Designing an antibody Fv against Flp pilus assembly protein TadD from Actinoplanes campanulatus

Target sequence: MRFERHGDPSDLEEAIATGRRVVADSPVDHPDRATILANLGCALHSHAELDEAVTVHEQAVRATPPDDPDLAGRLTDLGGAFIARFQLTGARGDLRTAVRVLRKATR

Starting heavy chain (HC) and light chain (LC), each numbered sequentially: VH: QVQLQESGPGLVQPSQSLSITCTVSGFSLTNYDIHWVRQSPGKGLEWLGVIFSWGKTVYNAAFISRLSISKDNSKSQVFFKMNSLQTNDTAIYFCVREGSKDHEERYWGQGTLVTVSA VL: DVLMTQTPLSLPVSLGDQASISCRSSQTLEDWDDDNQLEWYLQKPGQSPKLLIYKASNRASGVPDRFSGSGSGTDFTLKISRVEAADLGVYYCFQDHHSPDTFGGGTKLEIK

The two are predicted to dock like this:
Amino acid sequence: MRFERHGDPSDLEEAIATGRRVVADSPVDHPDRATILANLGCALHSHAELDEAVTVHEQAVRATPPDDPDLAGRLTDLGGAFIARFQLTGARGDLRTAVRVLRKATR
Amino acid sequence: QVQLQESGPGLVQPSQSLSITCTVSGFSLTNYDIHWVRQSPGKGLEWLGVIFSWGKTVYNAAFISRLSISKDNSKSQVFFKMNSLQTNDTAIYFCVREGSKDHEERYWGQGTLVTVSA
Amino acid sequence: DVLMTQTPLSLPVSLGDQASISCRSSQTLEDWDDDNQLEWYLQKPGQSPKLLIYKASNRASGVPDRFSGSGSGTDFTLKISRVEAADLGVYYCFQDHHSPDTFGGGTKLEIK
């Protein structure tokens, strides 16, 4: 969920466009793929593209090894995206999923 | 024992507003979400919206321009208001308590029939 | 919106028959943990809907074991192994995984 430090909306839209292109061009086993996906997910979340943000954060979690120190942060970001979508739409499945994902983040 | 009871006007003329009060007992509105659902011959069961235990509301997009849900926790009452009724808004209107756990049953009021007729 | 398509719309039976009702959703109801967020309700005449099955296959408290739910993703089935008079009414599938909450159109289980 983080902007560039300056927070300009056009910077956010540019970050999303760049992130989508980088994901499309990167191989599935790229060493930085999880980080690329996580950054795109945060930008999408900040832009209120919550369906895509959830999908991309799920991909980031799947691309993160189980023993990676970044996994807890990626699960937290995914949980946050589910909560945001629940708060906007009332989809109760998102709240249930967020609870489970955030519980995993604390292990 | 958990109970929900709807009280509405029964008959409404076209273009007028509908107000229904859901009075609850056996639980606190600060701990449970209340949903509104209607049932009509033409469209069956339709979810209309929710007021969460903490007070936020979410409405079905088809109704958002004319629907308002509010509550008074101290009176154990939830208020449903819908503007600009037409004949196809004739339905049985229910308030429904959301279950707090995975398999906890939702509790439905008995429903109140609202007929929209000239 | 997630479309919930039930078949058949009407299911005439004799008491003691087996009954099978289908529900298809336009989007997957499987969540991140592979749970299927699909419920089945029975509405008897003059009553509010009552929960029969949650998470596609789990019977709610007090529901007889002649009711069983199955399926995953977008395709779900409710089976009644031996229909009794108390089982007559309208059956609805329901999802609250995607907003807005949506119901199937109903299946009327009736004699003959």

All structures and binding changes here are computed predictions, and none has been confirmed by measurement.

1. HC K56 in CDR-H2 rests against target Q87, while LC D96 in CDR-L3 forms salt bridges with target R92 and R96 and backbone hydrogen bonds with R92 and G93. After HC K56S and LC D96Q together, does the Fv bind more or less avidly? Less avidly, the prediction says. The variant cannot be placed reliably on the target. Losing the acid beside the arginines is a plausible cause, but either mutation could be responsible.

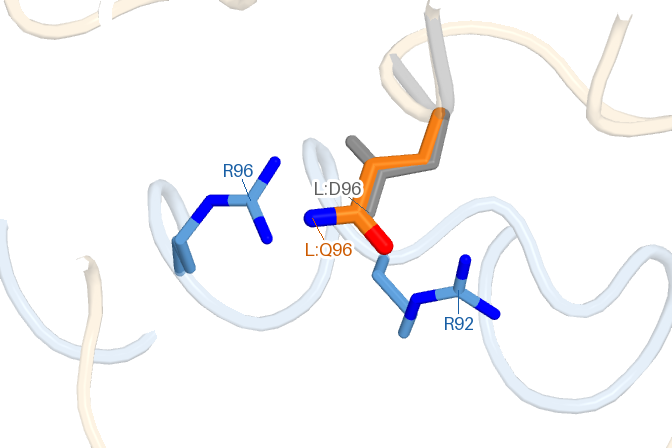
LC D96Q near target R92 and R96, overlaid on the earlier design's pose, with the old side chain gray, the new one orange and target residues blue. These views use one predicted model apiece and draw its polar contacts as dashes; only those that persist from model to model count as bonds in the text.

2. LC H97 in CDR-L3 only grazes target A91, G93 and D94. Is LC H97Q likely to improve, impair or maintain binding? It likely impairs it. No dependable pose emerges, and the histidine's faint contacts do not explain why.

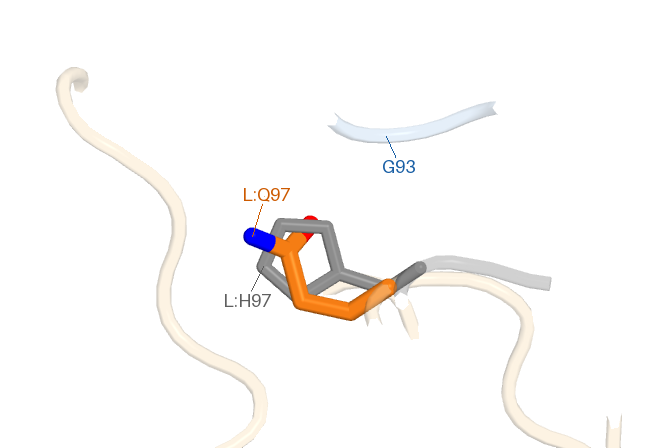
LC H97Q beside target G93.

3. LC W32 in CDR-L1 lies against target E58, L78, T97, V101 and K104. Does LC W32F strengthen the hold on the target? No, predicted binding stays roughly where it was. Phenylalanine gives up T97 and K104 but reaches V61 and R62, and its backbone hydrogen-bonds to R62. The gains and losses may cancel, and the starting design remains the best so far.

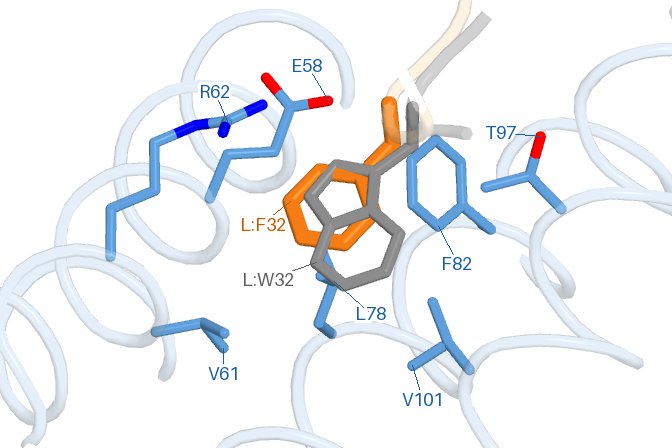
LC W32F among target E58, V61, R62, L78, F82, T97 and V101.

4. HC V58 in CDR-H2 touches target T89, and LC D33 in CDR-L1 forms a salt bridge with target R100. After HC V58F and LC D33F, is binding more or less avid? Far more avid, the prediction suggests, and both mutations are carried forward. HC F58 covers target T89 and G90, while LC F33 lies against target R100 and V101.

Other contacts shift too: LC W32 trades target K104 for R62, LC H97 gains a backbone hydrogen bond with target G93, and LC Q37 loses its hydrogen bond to target R96. The added rings probably bury more surface, though this step cannot divide the credit between them.

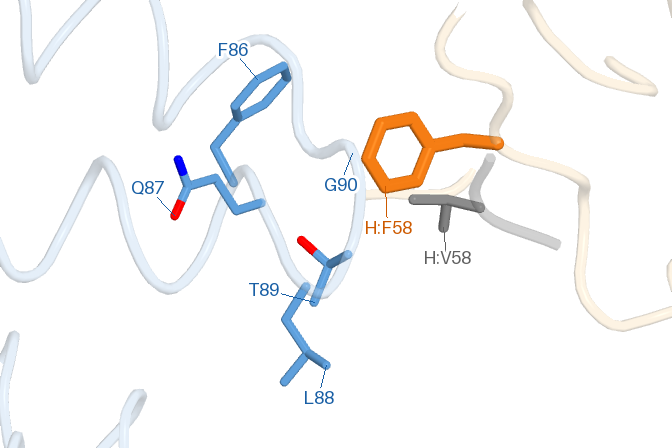
HC V58F beside target F86, Q87, L88, T89 and G90.

5. HC E98 in CDR-H3 presses against target R92 and forms a salt bridge with it. Would HC E98D improve, impair or maintain binding? It likely maintains it. The shorter aspartate loses the packing but keeps the salt bridge, suggesting that charge matters more here than length. The best design so far keeps glutamate.

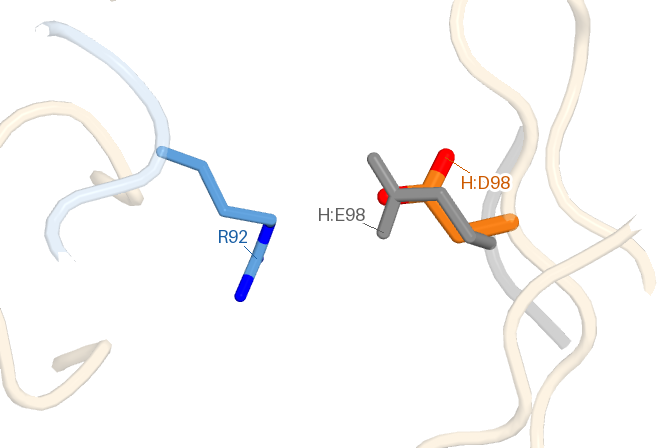
HC E98D beside target R92.

6. HC E98 pairs with target R92, and LC F33 sits against target R100 and V101. Does combining HC E98D with LC F33E tighten the grip? No, predicted binding gets much weaker. LC E33 touches only R100, without a salt bridge, and nearby LC D35 loses its own bridge to that arginine. Since HC E98D alone changed little, LC F33E is the likelier cause. Glutamate probably cannot replace a ring against the nonpolar V101, and it may repel neighboring binder acids.

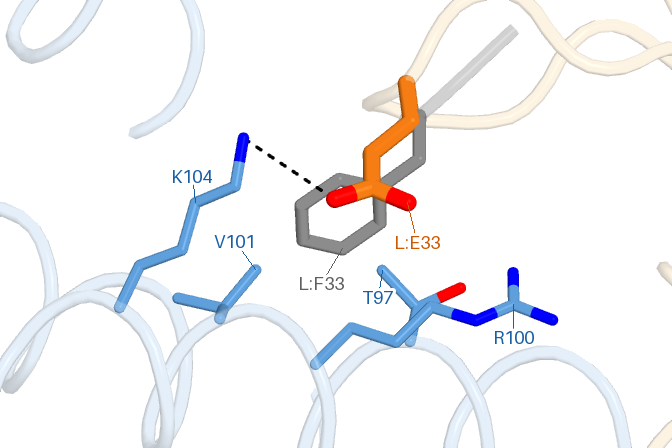
LC F33E near target T97, R100, V101 and K104.

7. In the best design so far, LC H97 contacts target G93 and shares a backbone hydrogen bond with it. With LC H97Q on this background, does the Fv bind more or less avidly? More avidly, by prediction, and the mutation is kept. Glutamine merely brushes target A91, G93, D94 and R96, while LC S99 gains contact with target T89. These contacts hardly explain the gain. The same mutation hurt in step 2, so its effect appears to depend on the mutations added since.

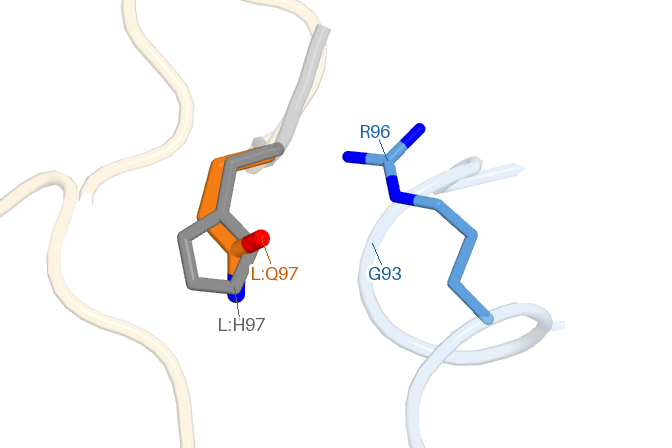
LC H97Q near target G93 and R96.

8. LC D31 in CDR-L1 makes only glancing contact with target T97 and R100. Should we expect LC D31N to improve, impair or maintain binding? It likely maintains it, and is not carried forward. Asparagine is just as peripheral, although the backbone of LC D96 gains a hydrogen bond to target R96. A charge that forms no salt bridge seems dispensable here.

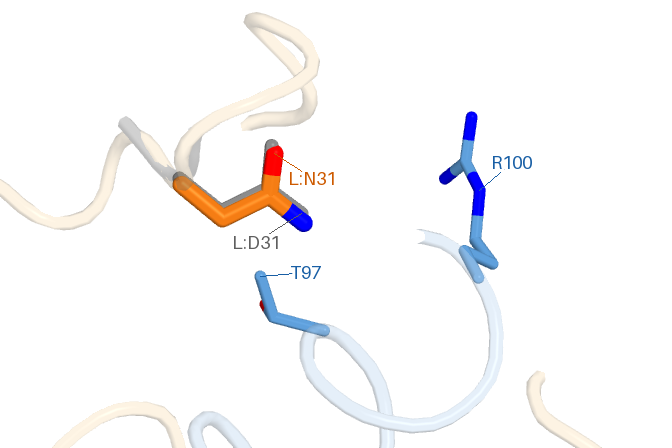
LC D31N near target T97 and R100.

9. LC D96 now leans on target R92, forms a salt bridge with R96 and makes a backbone hydrogen bond with G93. Does LC D96I strengthen binding? No, it is predicted to weaken it greatly. Isoleucine touches R96 and hydrogen-bonds to it through the backbone, but the salt bridge and the R92 and G93 contacts are gone. A nonpolar side chain probably leaves this positive patch short of a countercharge.

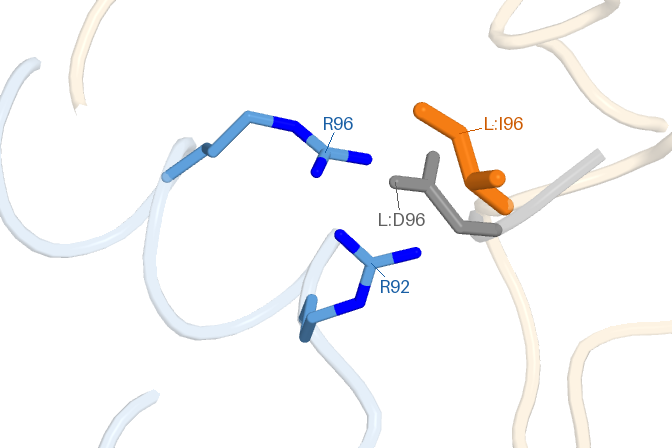
LC D96I beside target R92 and R96.

10. The same aspartate, LC D96, engages target R92, G93 and R96. After LC D96Y, is binding more or less avid? Much less avid, according to the prediction. Tyrosine contacts only R96, and a new salt bridge from HC E98 to that arginine does not make up the loss. Every variant that replaces this aspartate fares worse, which points to a need for a compact acid.

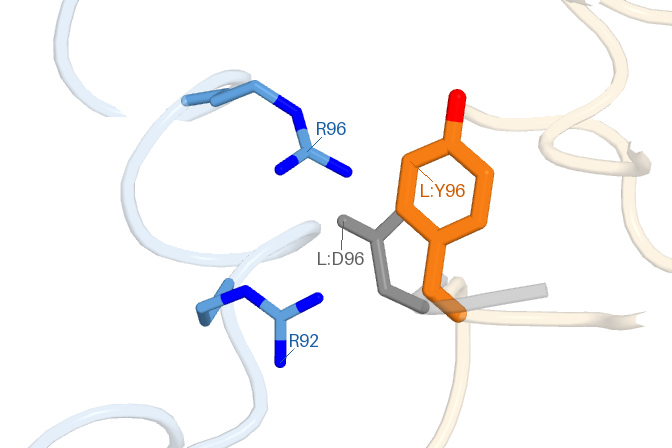
LC D96Y beside target R92 and R96.

11. HC E98 still lies against target R92 in a salt bridge. With LC Q97 now in place, does HC E98D improve, impair or maintain binding? It likely maintains it. Aspartate again preserves the bridge, so either acid appears to serve, and glutamate stays.

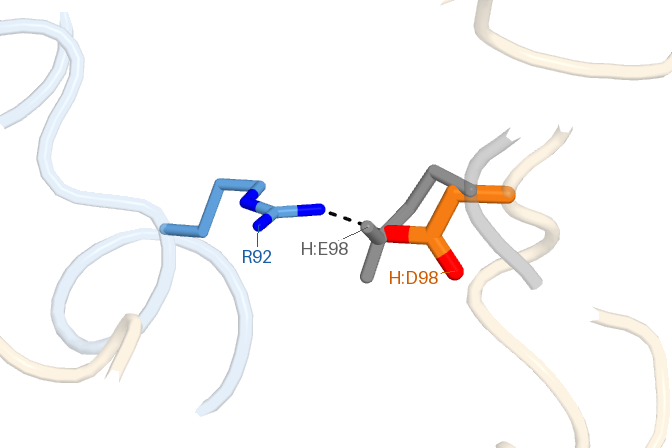
HC E98D next to target R92.

12. LC D35 in CDR-L1 forms a salt bridge with target R100. Does LC D35G give a firmer hold? No, computed binding falls sharply, and the variant has no trustworthy pose. Glycine removes the charge and may also loosen the loop carrying LC W32 and F33. Either could account for the drop.

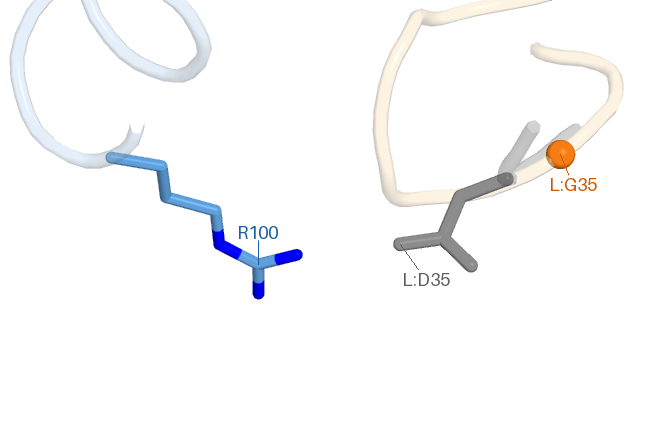
LC D35G near target R100.

13. LC F33 spans target T97, R100 and V101 along a helix. After LC F33I, does the Fv bind more or less avidly? Far less avidly, the prediction indicates. Isoleucine reaches only R100, as glutamate did in step 6. Being nonpolar is apparently not enough, and the position probably needs the reach and flat face of a ring.

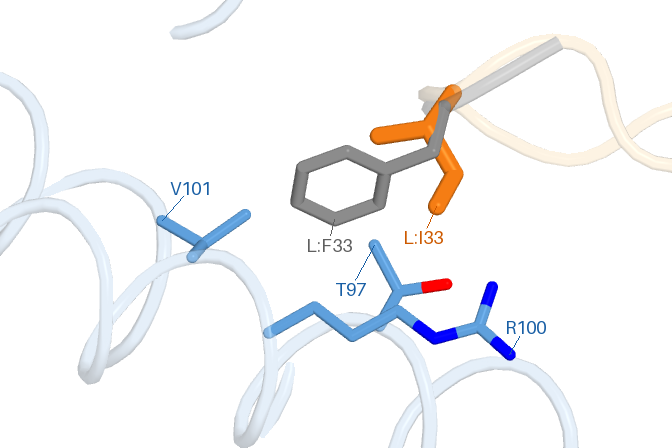
LC F33I near target T97, R100 and V101.

14. LC W32 currently nestles against target E58, V61, R62, L78 and T97. Is LC W32F likely to improve, impair or maintain binding here? It likely improves it, and joins the best design so far. Phenylalanine exchanges T97 for V101 and adds a backbone hydrogen bond to R62. It made the same contacts in step 3 with no benefit, so they cannot be the whole explanation. The smaller ring may fit better now that LC F33 is its neighbor.

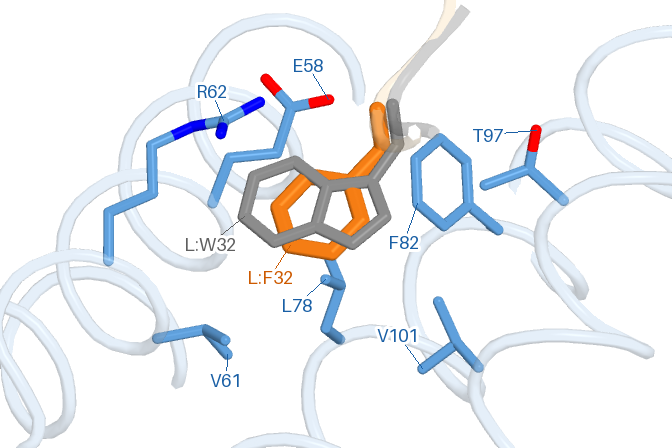
LC W32F among target E58, V61, R62, L78, F82, T97 and V101.

15. LC F32 contacts target E58, V61, R62, L78 and V101, with a backbone hydrogen bond to R62. Does LC F32L strengthen the hold? No, predicted binding gets weaker, so phenylalanine stays. Leucine touches only E58 and T97, and the hydrogen bond disappears. It probably fills this largely nonpolar site less well than either aromatic side chain.

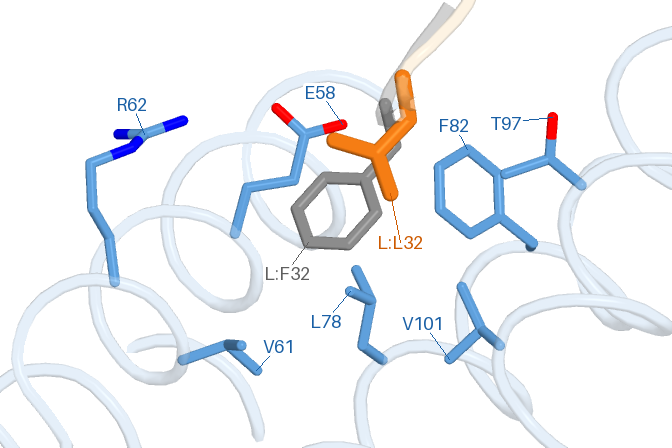
LC F32L among target E58, V61, R62, L78, F82, T97 and V101.

The best design overall comes from step 14 and carries HC V58F with LC W32F, D33F and H97Q. Its interface is modelled with confidence, and it is predicted to bind far better than the starting design.

Final sequences: VH: QVQLQESGPGLVQPSQSLSITCTVSGFSLTNYDIHWVRQSPGKGLEWLGVIFSWGKTFYNAAFISRLSISKDNSKSQVFFKMNSLQTNDTAIYFCVREGSKDHEERYWGQGTLVTVSA VL: DVLMTQTPLSLPVSLGDQASISCRSSQTLEDFFDDNQLEWYLQKPGQSPKLLIYKASNRASGVPDRFSGSGSGTDFTLKISRVEAADLGVYYCFQDQHSPDTFGGGTKLEIK

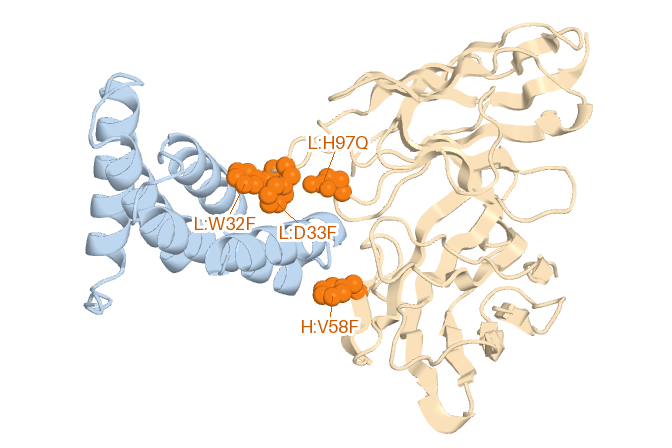
The whole final complex, with the target pale blue, the binder pale orange and side chains that differ from the start as orange spheres.

What does this target want from a binder? The predictions favor aromatic rings on its nonpolar surfaces. Phenylalanine suits LC 32, against target V61, L78 and V101, and LC 33, across target T97, R100 and V101. HC F58 joins HC F52 and W54 around target F86, although its contribution is never tested alone.

The predictions also favor acids facing the target's arginines: LC D96 at R92 and R96, LC D35 at R100, and either acid at HC 98 at R92, which LC D101 also pairs with. LC 31 tolerates asparagine, and glutamine at LC 97 helps only with HC F58 and LC F33 present.

They argue against removing the acids at LC 35 and 96, and against aliphatic replacements for the rings at LC 32 and 33. They also disfavor an acid at LC 33, even with target R100 next to it.